The surface this binder covers is a run of strands and loops on a CBM6 domain-containing protein from Streptomyces. It is rich in acidic side chains, with two phenylalanines and an isoleucine set among them. The binder is a 92-residue minibinder that lays its third helix along this patch, with further contacts from its first two helices. Nobody has measured binding here: every structure and outcome is a computer prediction.

Target sequence: MLERGLAGADFDEQSGVAIVDRTKTAGDAVAPAHGGTAELVHRFCDFGAGVREVTARVAGEGTVELSLDGGPVLATLTLDTPTDGPYAYTDLTAGLVADGVHDVRLRLRGPLRLAHVGFSG

Starting binder: MSVRAFIRSSRYYNALFADANSSAEGDFEEDGNTGELRIYLDADDELSYTIFINGRLVEESEPVPVRSPREFLEAARAARRAFFAWRRRLRQ

The two are predicted to dock like this:
Amino acid sequence: MLERGLAGADFDEQSGVAIVDRTKTAGDAVAPAHGGTAELVHRFCDFGAGVREVTARVAGEGTVELSLDGGPVLATLTLDTPTDGPYAYTDLTAGLVADGVHDVRLRLRGPLRLAHVGFSG
Amino acid sequence: MSVRAFIRSSRYYNALFADANSSAEGDFEEDGNTGELRIYLDADDELSYTIFINGRLVEESEPVPVRSPREFLEAARAARRAFFAWRRRLRQ
């Protein structure tokens, strides 16, 4: 079980990512560079006996897609109404059923900042 | 799996470690500043990193043993965190 979740900027692999400030004063978040598509990989994520839900903390507007181990998209999180500024985060939640150890791939599109992804179940 | 086998099996890390003993993990060029992170994995599987800002060495880590892919990834993440902290200092 990933008790603390995945900080967006604490990835293992990336493509098309820009590192941005998470808040005005501290921390890092990730965004697609030039408003394009970005991908992140977090390796060896242990979901333990299982999770049923994924929550992304995001600001701006766009989508986050989650897949495991190179497989199909299992969850899509969409922020279709822009938040009130680049540091105005909201939580988006989708169903996700997974257990055991996986590589988590996140695909980000749009002018979206991703601070964190959490799992519960 | 050994760290070396893991690196060769990862398209991402295999490309970064084209020379078996070093890589450039990241760089930036922003507002007239440049930054470069280099991660080194020596023959004894000890990982260290160096950070250059505007061509000058600003940080050099102590070598740490990395005995598994998970330890390697953890050490690489720590190097990137240090590098991003230098980036933030330049923006302030």
């Amino acid at each position: 079980m990933l008790e603390r979740g995945l900080a967006g900027a604490d990835f293992d692999e990336q493509s098309g990512v820009a590192i941005v400030d998470r808040t005005k004063t501290a921390g890092d978040a990730v965004a697609p560079a030039h408003g394009g598509t970005a991908e992140l990989v977090h390796r060896f994520c242990d979901f333990g006996a299982g999770v049923r839900e994924v929550t992304a903390r995001v600001a701006g507007e766009g989508t986050v897609e989650l897949s495991l181990d190179g497989g199909p998209v299992l969850a899509t999180l969409t922020l279709d109404t822009p938040t009130d500024g680049p540091y105005a985060y909201t939580d988006l939640t989708a169903g996700l059923v997974a257990d055991g150890v996986h590589d988590v791939r996140l695909r980000l599109r749009g002018p979206l900042r991703l601070a964190h992804v959490g799992f519960s179940g | 799996m050994s760290v070396r086998a893991f690196i060769r099996s990862s398209r991402y890390y295999n490309a970064l470690f084209a020379d078996a003993n070093s890589s450039a993990e990241g760089d930036f060029e922003e507002d007239g500043n440049t930054g470069e992170l280099r991660i080194y994995l020596d023959a004894d599987d000890e990982l260290s990193y160096t950070i250059f800002i505007n061509g000058r060495l600003v940080e050099e880590s102590e070598p740490v043993p990395v005995r598994s892919p998970r330890e390697f990834l953890e050490a690489a993440r720590a190097a990137r965190r240090a590098f991003f902290a230098w980036r933030r200092r330049l923006r302030q």

Every substitution is in the binder, and each mutant is compared with the parent sequence, meaning the best design so far.

## M1Q

Q: The binder's first residue, M1, makes no lasting contact with the target. Which way does M1Q move binding?

A: Upward: predicted binding improves, and M1Q joins the parent sequence. Q1 also stays clear of the target, and binder R77 loses its salt bridge to target D10, so the contacts do not explain the gain.

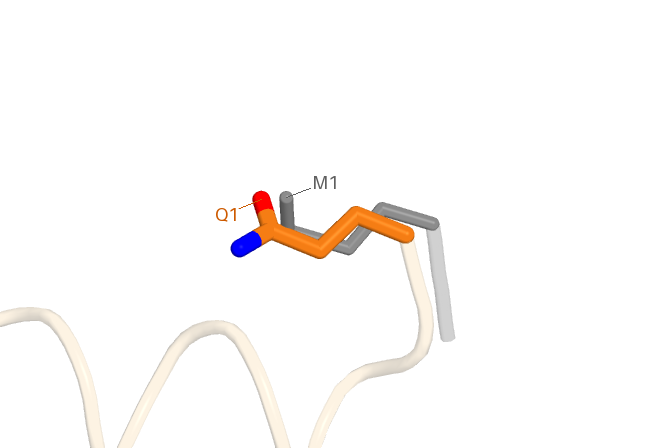
M1Q, with the old side chain gray and the new one orange; target residues, blue in close-ups, are too distant to appear here. Here and below, any dashes link polar atoms that lie close in one sampled model; the text goes by what most predictions agree on, which may be fewer bonds.

## R80H

Q: R80, on helix 3, rests against target F11 and hydrogen bonds to its backbone. Before R80H goes on an order sheet, does it hurt binding?

A: Yes, predicted binding suffers badly. H80 keeps no steady contact, probably because histidine is too short to reach that backbone.

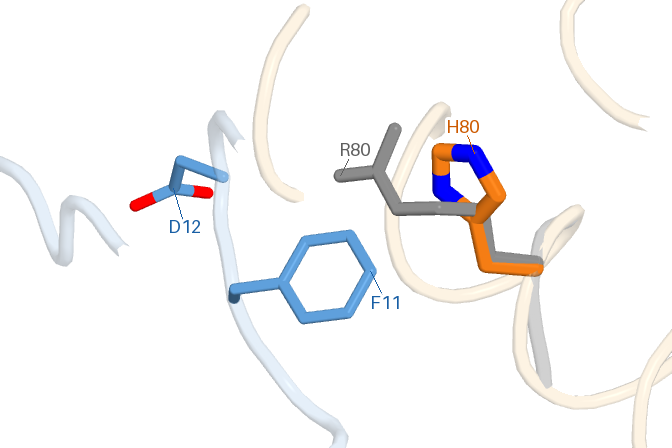
R80H beside target F11 and D12.

## A20P, G26I and T50S

Q: A20 sits in a loop, G26 in strand 1 and T50 in strand 3, none in steady contact with the target. How do A20P, G26I and T50S together affect binding strength?

A: Computed binding strength increases, and all three are carried forward. Only I26 reaches the target, grazing F11, Q14 and I19. Binder R88 leaves target D28 for a salt bridge with D21, a hydrogen bond to the T25 backbone and contact with A26, while binder R77 comes off target F11. Isoleucine may extend the hydrophobic contact, but no single substitution can be credited.

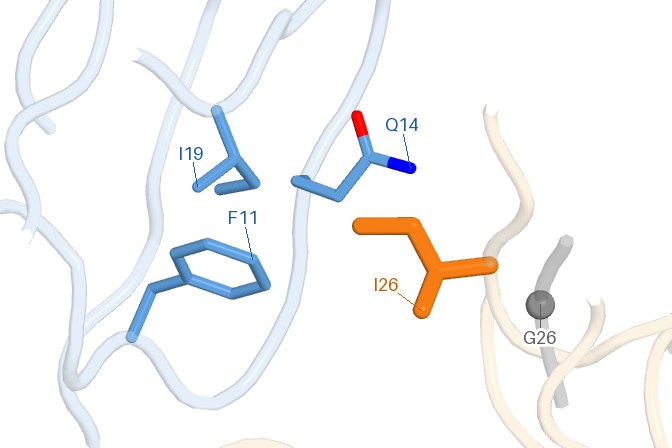
G26I near target F11, Q14 and I19.

## Y13F, P65R and F84D

Q: Y13, on helix 2, hydrogen bonds to the target's D12 backbone and touches E13. Loop residue P65 has no steady contact, and F84, on helix 3, lies against target A9, F11, I19 and D28. Does the Y13F, P65R, F84D mutant gain or lose affinity?

A: It loses a great deal of predicted affinity, and no reliable bound arrangement emerges. An aspartate facing hydrophobic residues and target D28 is a plausible cause, though removing the tyrosine hydroxyl could also matter.

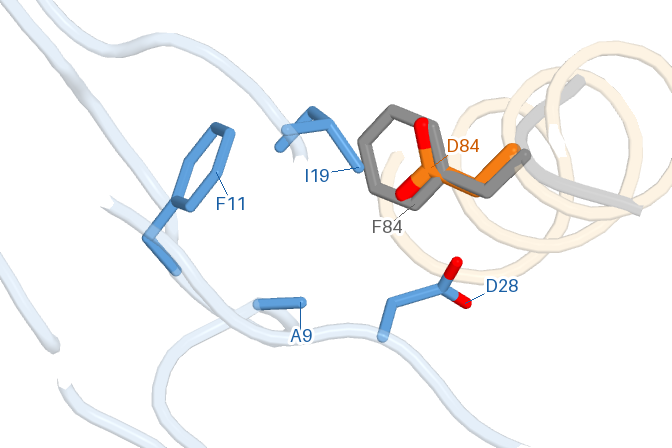
F84D, overlaid on the parent's pose, with target A9, F11, I19 and D28.

## F84Y

Q: F84Y adds just a hydroxyl to the ring that meets target A9, F11, I19 and D28. Is it an affinity-maturing change?

A: No, it erodes modelled affinity. Y84 keeps three of those partners but loses F11, and binder R88 swings from target D21, T25 and A26 back to D28. The polar hydroxyl may keep the ring from settling into this largely hydrophobic spot.

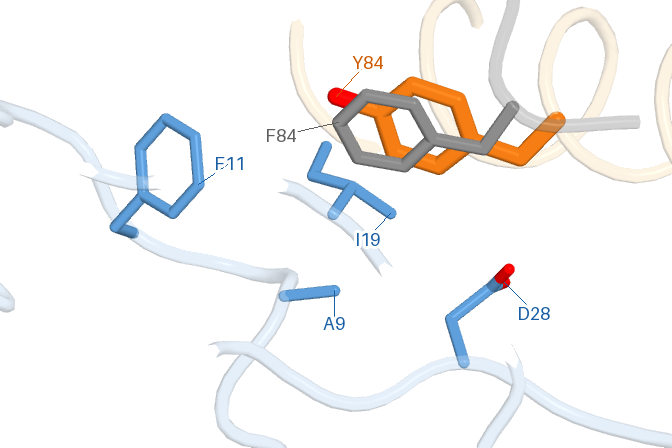
F84Y among target A9, F11, I19 and D28.

## R77K, F84N and R88L

Q: Along helix 3, R77 touches target D10 and pairs with D12, while F84 covers the patch around target F11 and I19. R88 pairs with target D21 and holds the T25 to G27 loop, partly through backbone hydrogen bonds. Which way do R77K, F84N and R88L move binding?

A: Sharply downward, by prediction, and the binder cannot be placed with confidence. Losing both an aromatic ring and a charged hydrogen bond donor is probably costly, but the three effects cannot be separated.

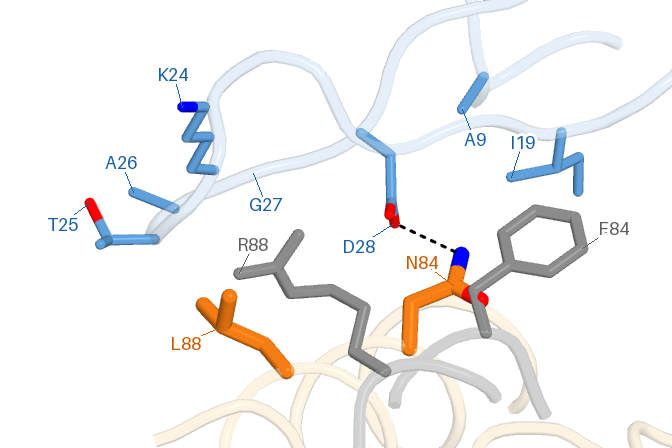
R88L and F84N with target A9, I19, D28 and the K24 to G27 stretch.

## R80K

Q: R80 contacts target F11 and D12 and hydrogen bonds to the F11 backbone. R80K keeps the positive charge, but does it hurt binding?

A: Yes, binding is expected to suffer heavily. K80 still touches F11 but loses the hydrogen bond and the D12 contact. Together with R80H, this suggests that the site needs the reach and hydrogen bonding geometry of arginine's guanidinium group.

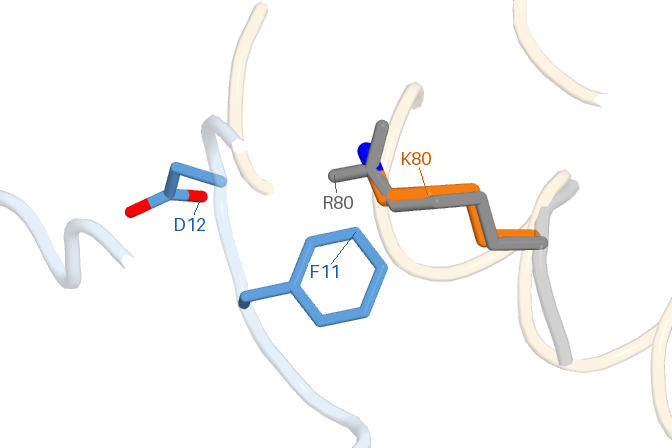
R80K next to target F11 and D12.

## P69A

Q: P69, early in helix 3, sits against target F44. What does P69A do to binding strength?

A: Predicted strength decreases steeply. A69 still meets F44, while binder Y12 loses contact with target Q14. Proline's rigid ring may fit the phenylalanine better or help position the helix, but these small contact changes hardly explain so large a drop.

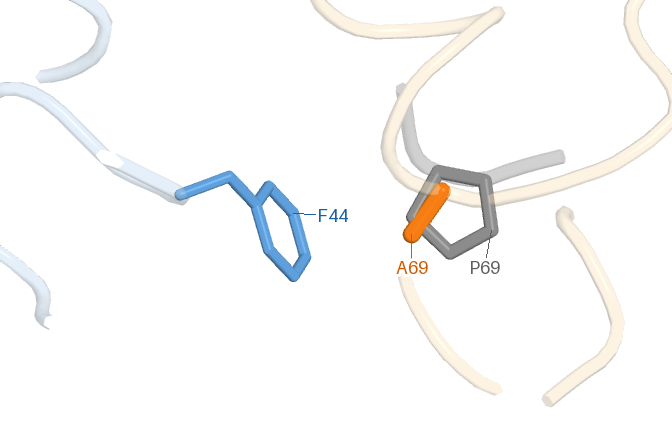
P69A against target F44.

## L73I

Q: L73, on helix 3, nestles among target D12, R43 and F44. Does L73I gain or lose affinity?

A: It loses much of its computed affinity, leaving no trustworthy pose. Isoleucine is the same size as leucine but branches closer to the backbone, which may spoil the fit and suit the helix less well.

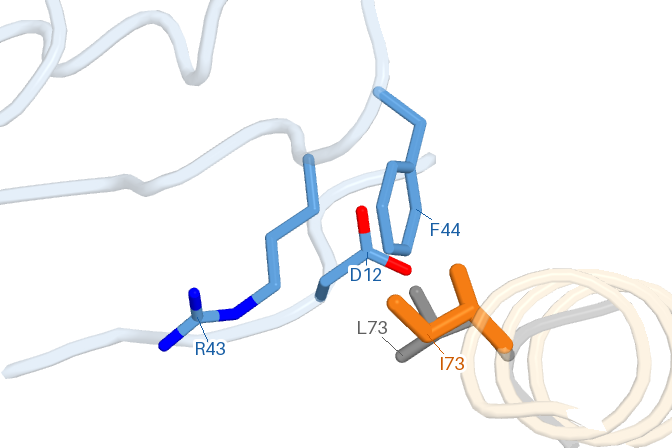
L73I with target D12, R43 and F44.

## I26M, R81E and R87I

Q: I26 brushes target F11, Q14 and I19. On helix 3, R81 forms a salt bridge with target D10, and R87 forms one with D21 while touching I19 and V20 and hydrogen bonding to the I19 backbone. Would I26M, R81E and R87I mature affinity?

A: No, they severely erode predicted affinity, and the binder's placement becomes uncertain. A likely reason is that two arginines leave an acidic surface, one replaced by a repelling charge, though each substitution's share is unknown.

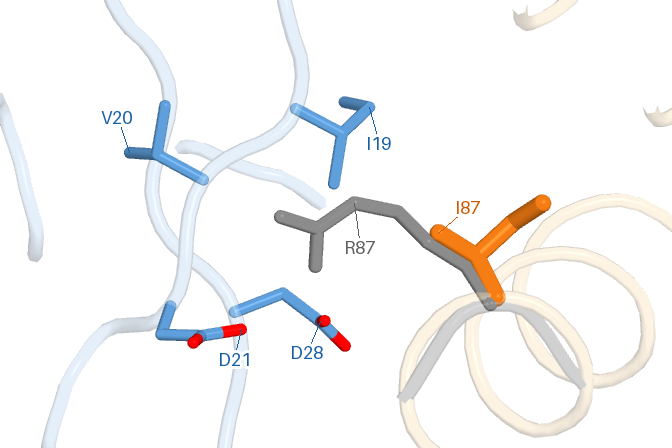
R87I, overlaid on the parent's pose, with target I19, V20, D21 and D28.

## N21G, I26F and A78P

Q: Loop residue N21 and helix 3 residue A78 have no steady target contact, and I26 only skims target F11, Q14 and I19. In which direction do N21G, I26F and A78P take binding?

A: Downward: modelled binding deteriorates greatly, with no dependable complex to inspect. A proline in the middle of helix 3 could distort the main binding element, and the bulkier F26 could crowd the interface, but neither is tested alone.

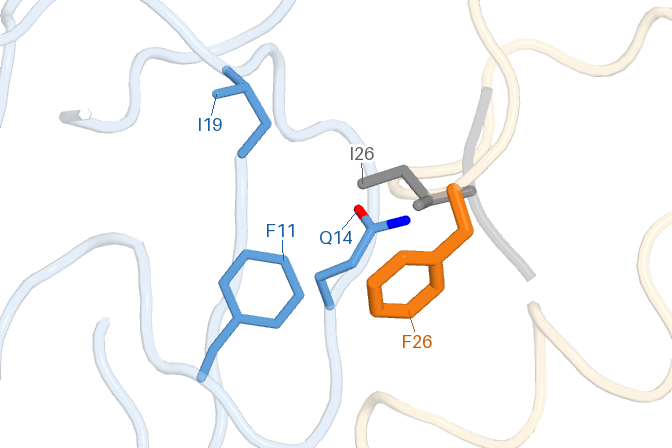
I26F, overlaid on the parent's pose, near target F11, Q14 and I19.

## R88E

Q: R88 pairs with target D21, hydrogen bonds to the T25 and G27 backbones, and leans on A26 and G27. Would ordering R88E mean giving up binding?

A: Yes, predicted binding suffers greatly, and no convincing pose remains. Glutamate cannot donate those hydrogen bonds and is probably repelled by target D21 and D28.

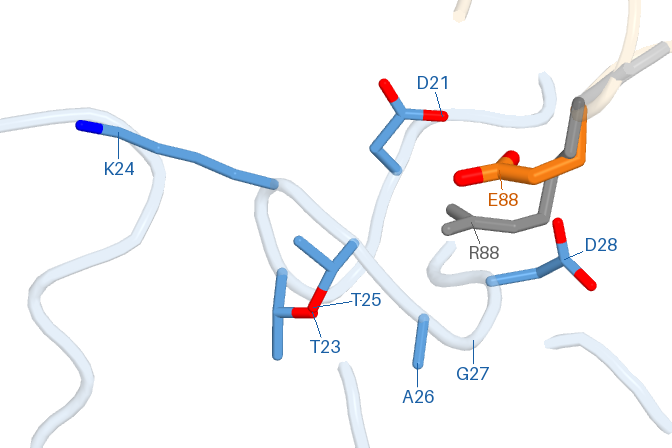
R88E with target D21 and the T23 to D28 stretch.

## R11P

Q: R11, at the start of helix 2, has no lasting target contact. What is the impact of R11P on binding strength?

A: Predicted strength increases, and R11P enters the parent sequence. P11 makes no steady contact either, so any benefit seems indirect. Proline often suits a helix's first turn, and here it may steady binder S10, Y12 and Y13, which all meet target E13.

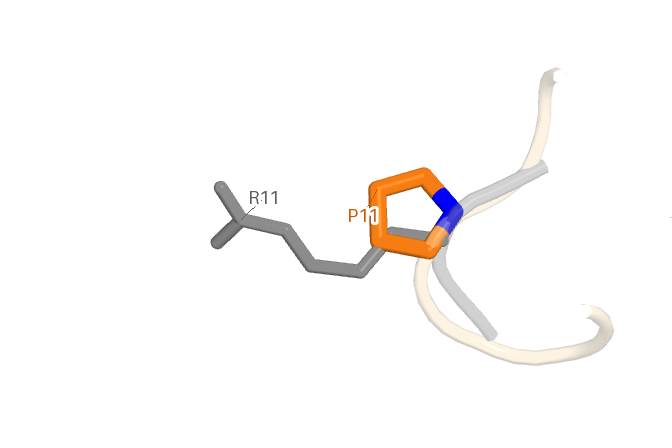
R11P, with no target residue near enough to draw.

## F6H, Y12R and F84Y

Q: F6, on helix 1, touches target R43 and F44. Y12 touches target E13 and Q14, and F84 now touches target F11 and I19. Does combining F6H, Y12R and F84Y gain or lose affinity?

A: Expected affinity falls a long way, and the bound position is unresolved. F84Y is unfavorable alone in an earlier parent, and making two more aromatic contacts more polar probably adds to the damage.

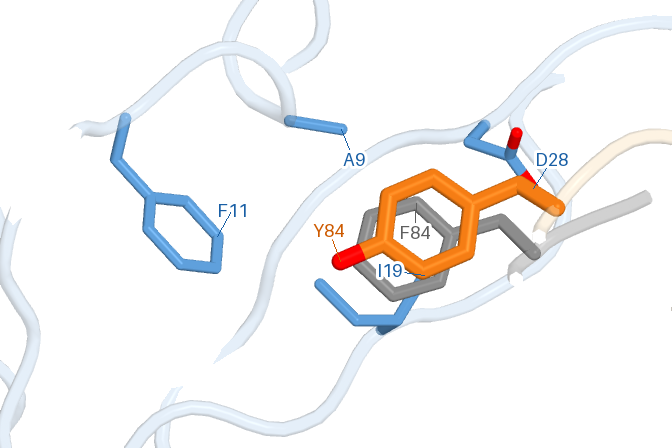
F84Y beside target A9, F11, I19 and D28.

## R87W

Q: R87 lies along target I19 and V20, hydrogen bonds to the I19 backbone and pairs with D21. Does R87W count as affinity maturation?

A: No, computed affinity erodes. W87 only grazes I19, and the lost hydrogen bond and salt bridge likely explain the decline. Other binder residues may partly compensate: F28 meets target I19, R80 pairs with target D12, and R91 shifts its packing from target D21 to V20.

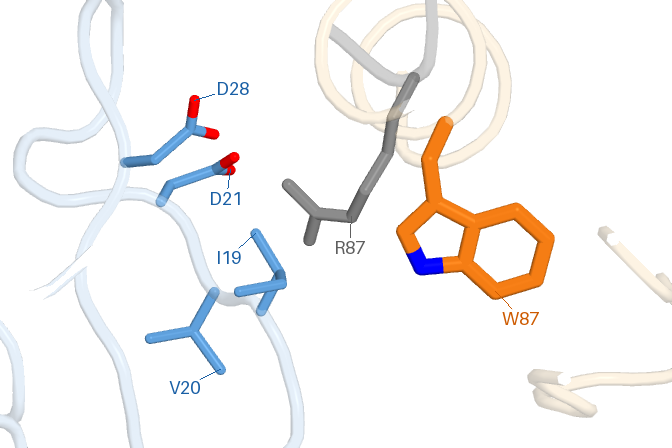
R87W with target I19, V20, D21 and D28.

## R88S

Q: In the current parent sequence, R88's only steady contact is with target G27. Which way does R88S move binding?

A: Far downward, according to the prediction. S88 has no steady contact, although binder R87 gains a salt bridge to target D28. One lost contact seems too little to explain this. As with R88E, a long, positive side chain near target D21 and D28 may be what is missing.

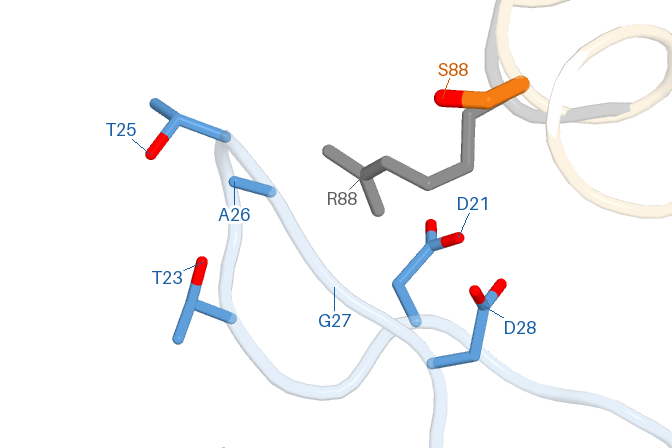
R88S near target D21, T23 and the T25 to D28 stretch.

## R77L, R80S and F84L

Q: R77 engages target D10 and D12, R80 holds target F11 and D12, and F84 covers target F11 and I19. Do R77L, R80S and F84L together hurt binding?

A: Yes, modelled binding suffers severely, and the binder finds no reliable placement. The other R80 mutants make R80S a strong suspect, but losing R77's salt bridge and F84's ring may contribute.

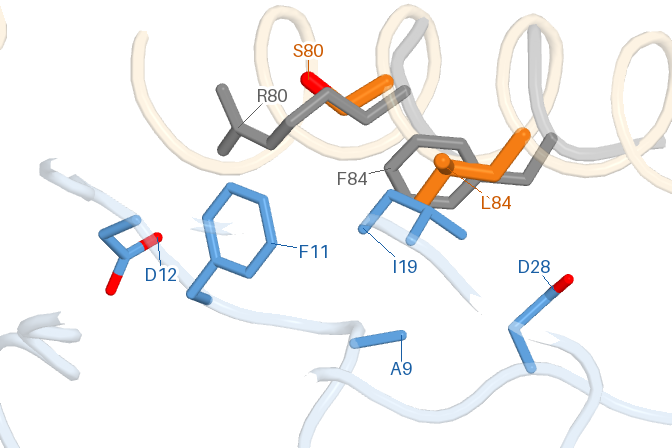
F84L and R80S, overlaid on the parent's pose, with target A9, F11, D12, I19 and D28.

## What this target wants

The best design carries M1Q, R11P, A20P, G26I and T50S. It is predicted to bind far better than the starting design, with a confidently modelled interface.

Final binder: QSVRAFIRSSPYYNALFADPNSSAEIDFEEDGNTGELRIYLDADDELSYSIFINGRLVEESEPVPVRSPREFLEAARAARRAFFAWRRRLRQ

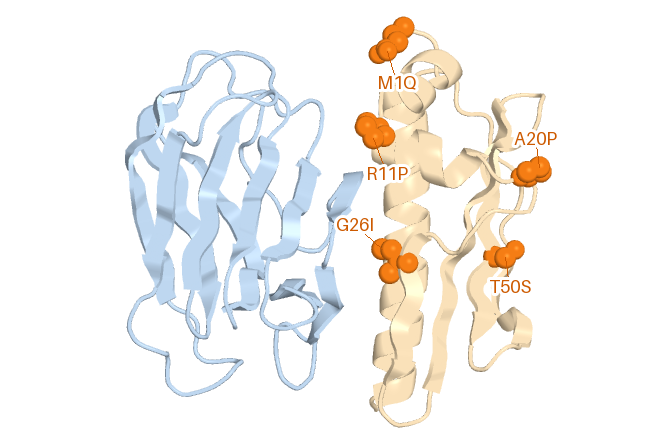
The final complex, with the target pale blue, the binder pale orange and side chains that differ from the start shown as orange spheres.

The predictions favor an arginine-rich helix 3 facing the target's acidic residues. The clearest cases are binder R80 and R87, which hydrogen bond to the target backbone at F11 and I19, and R88 beside the target's G27 loop. At position 80, even lysine falls well short. Binder R77, R81 and R91 add salt bridges to target D12, D10 and D21, respectively, though none is tested alone.

The hydrophobic spots appear to need exact shapes: binder P69 and L73 against target F44, and binder F84 against target F11 and I19. Binder F6, S10, Y12 and Y13 complete the interface, with their individual importance untested.

The predicted gains come from positions with little or no target contact, so these are the places to explore. On the binding face, the predictions argue against introducing acidic residues, shortening the arginines, adding polarity at position 84 or changing the branching at 73, and probably against a proline in the middle of helix 3.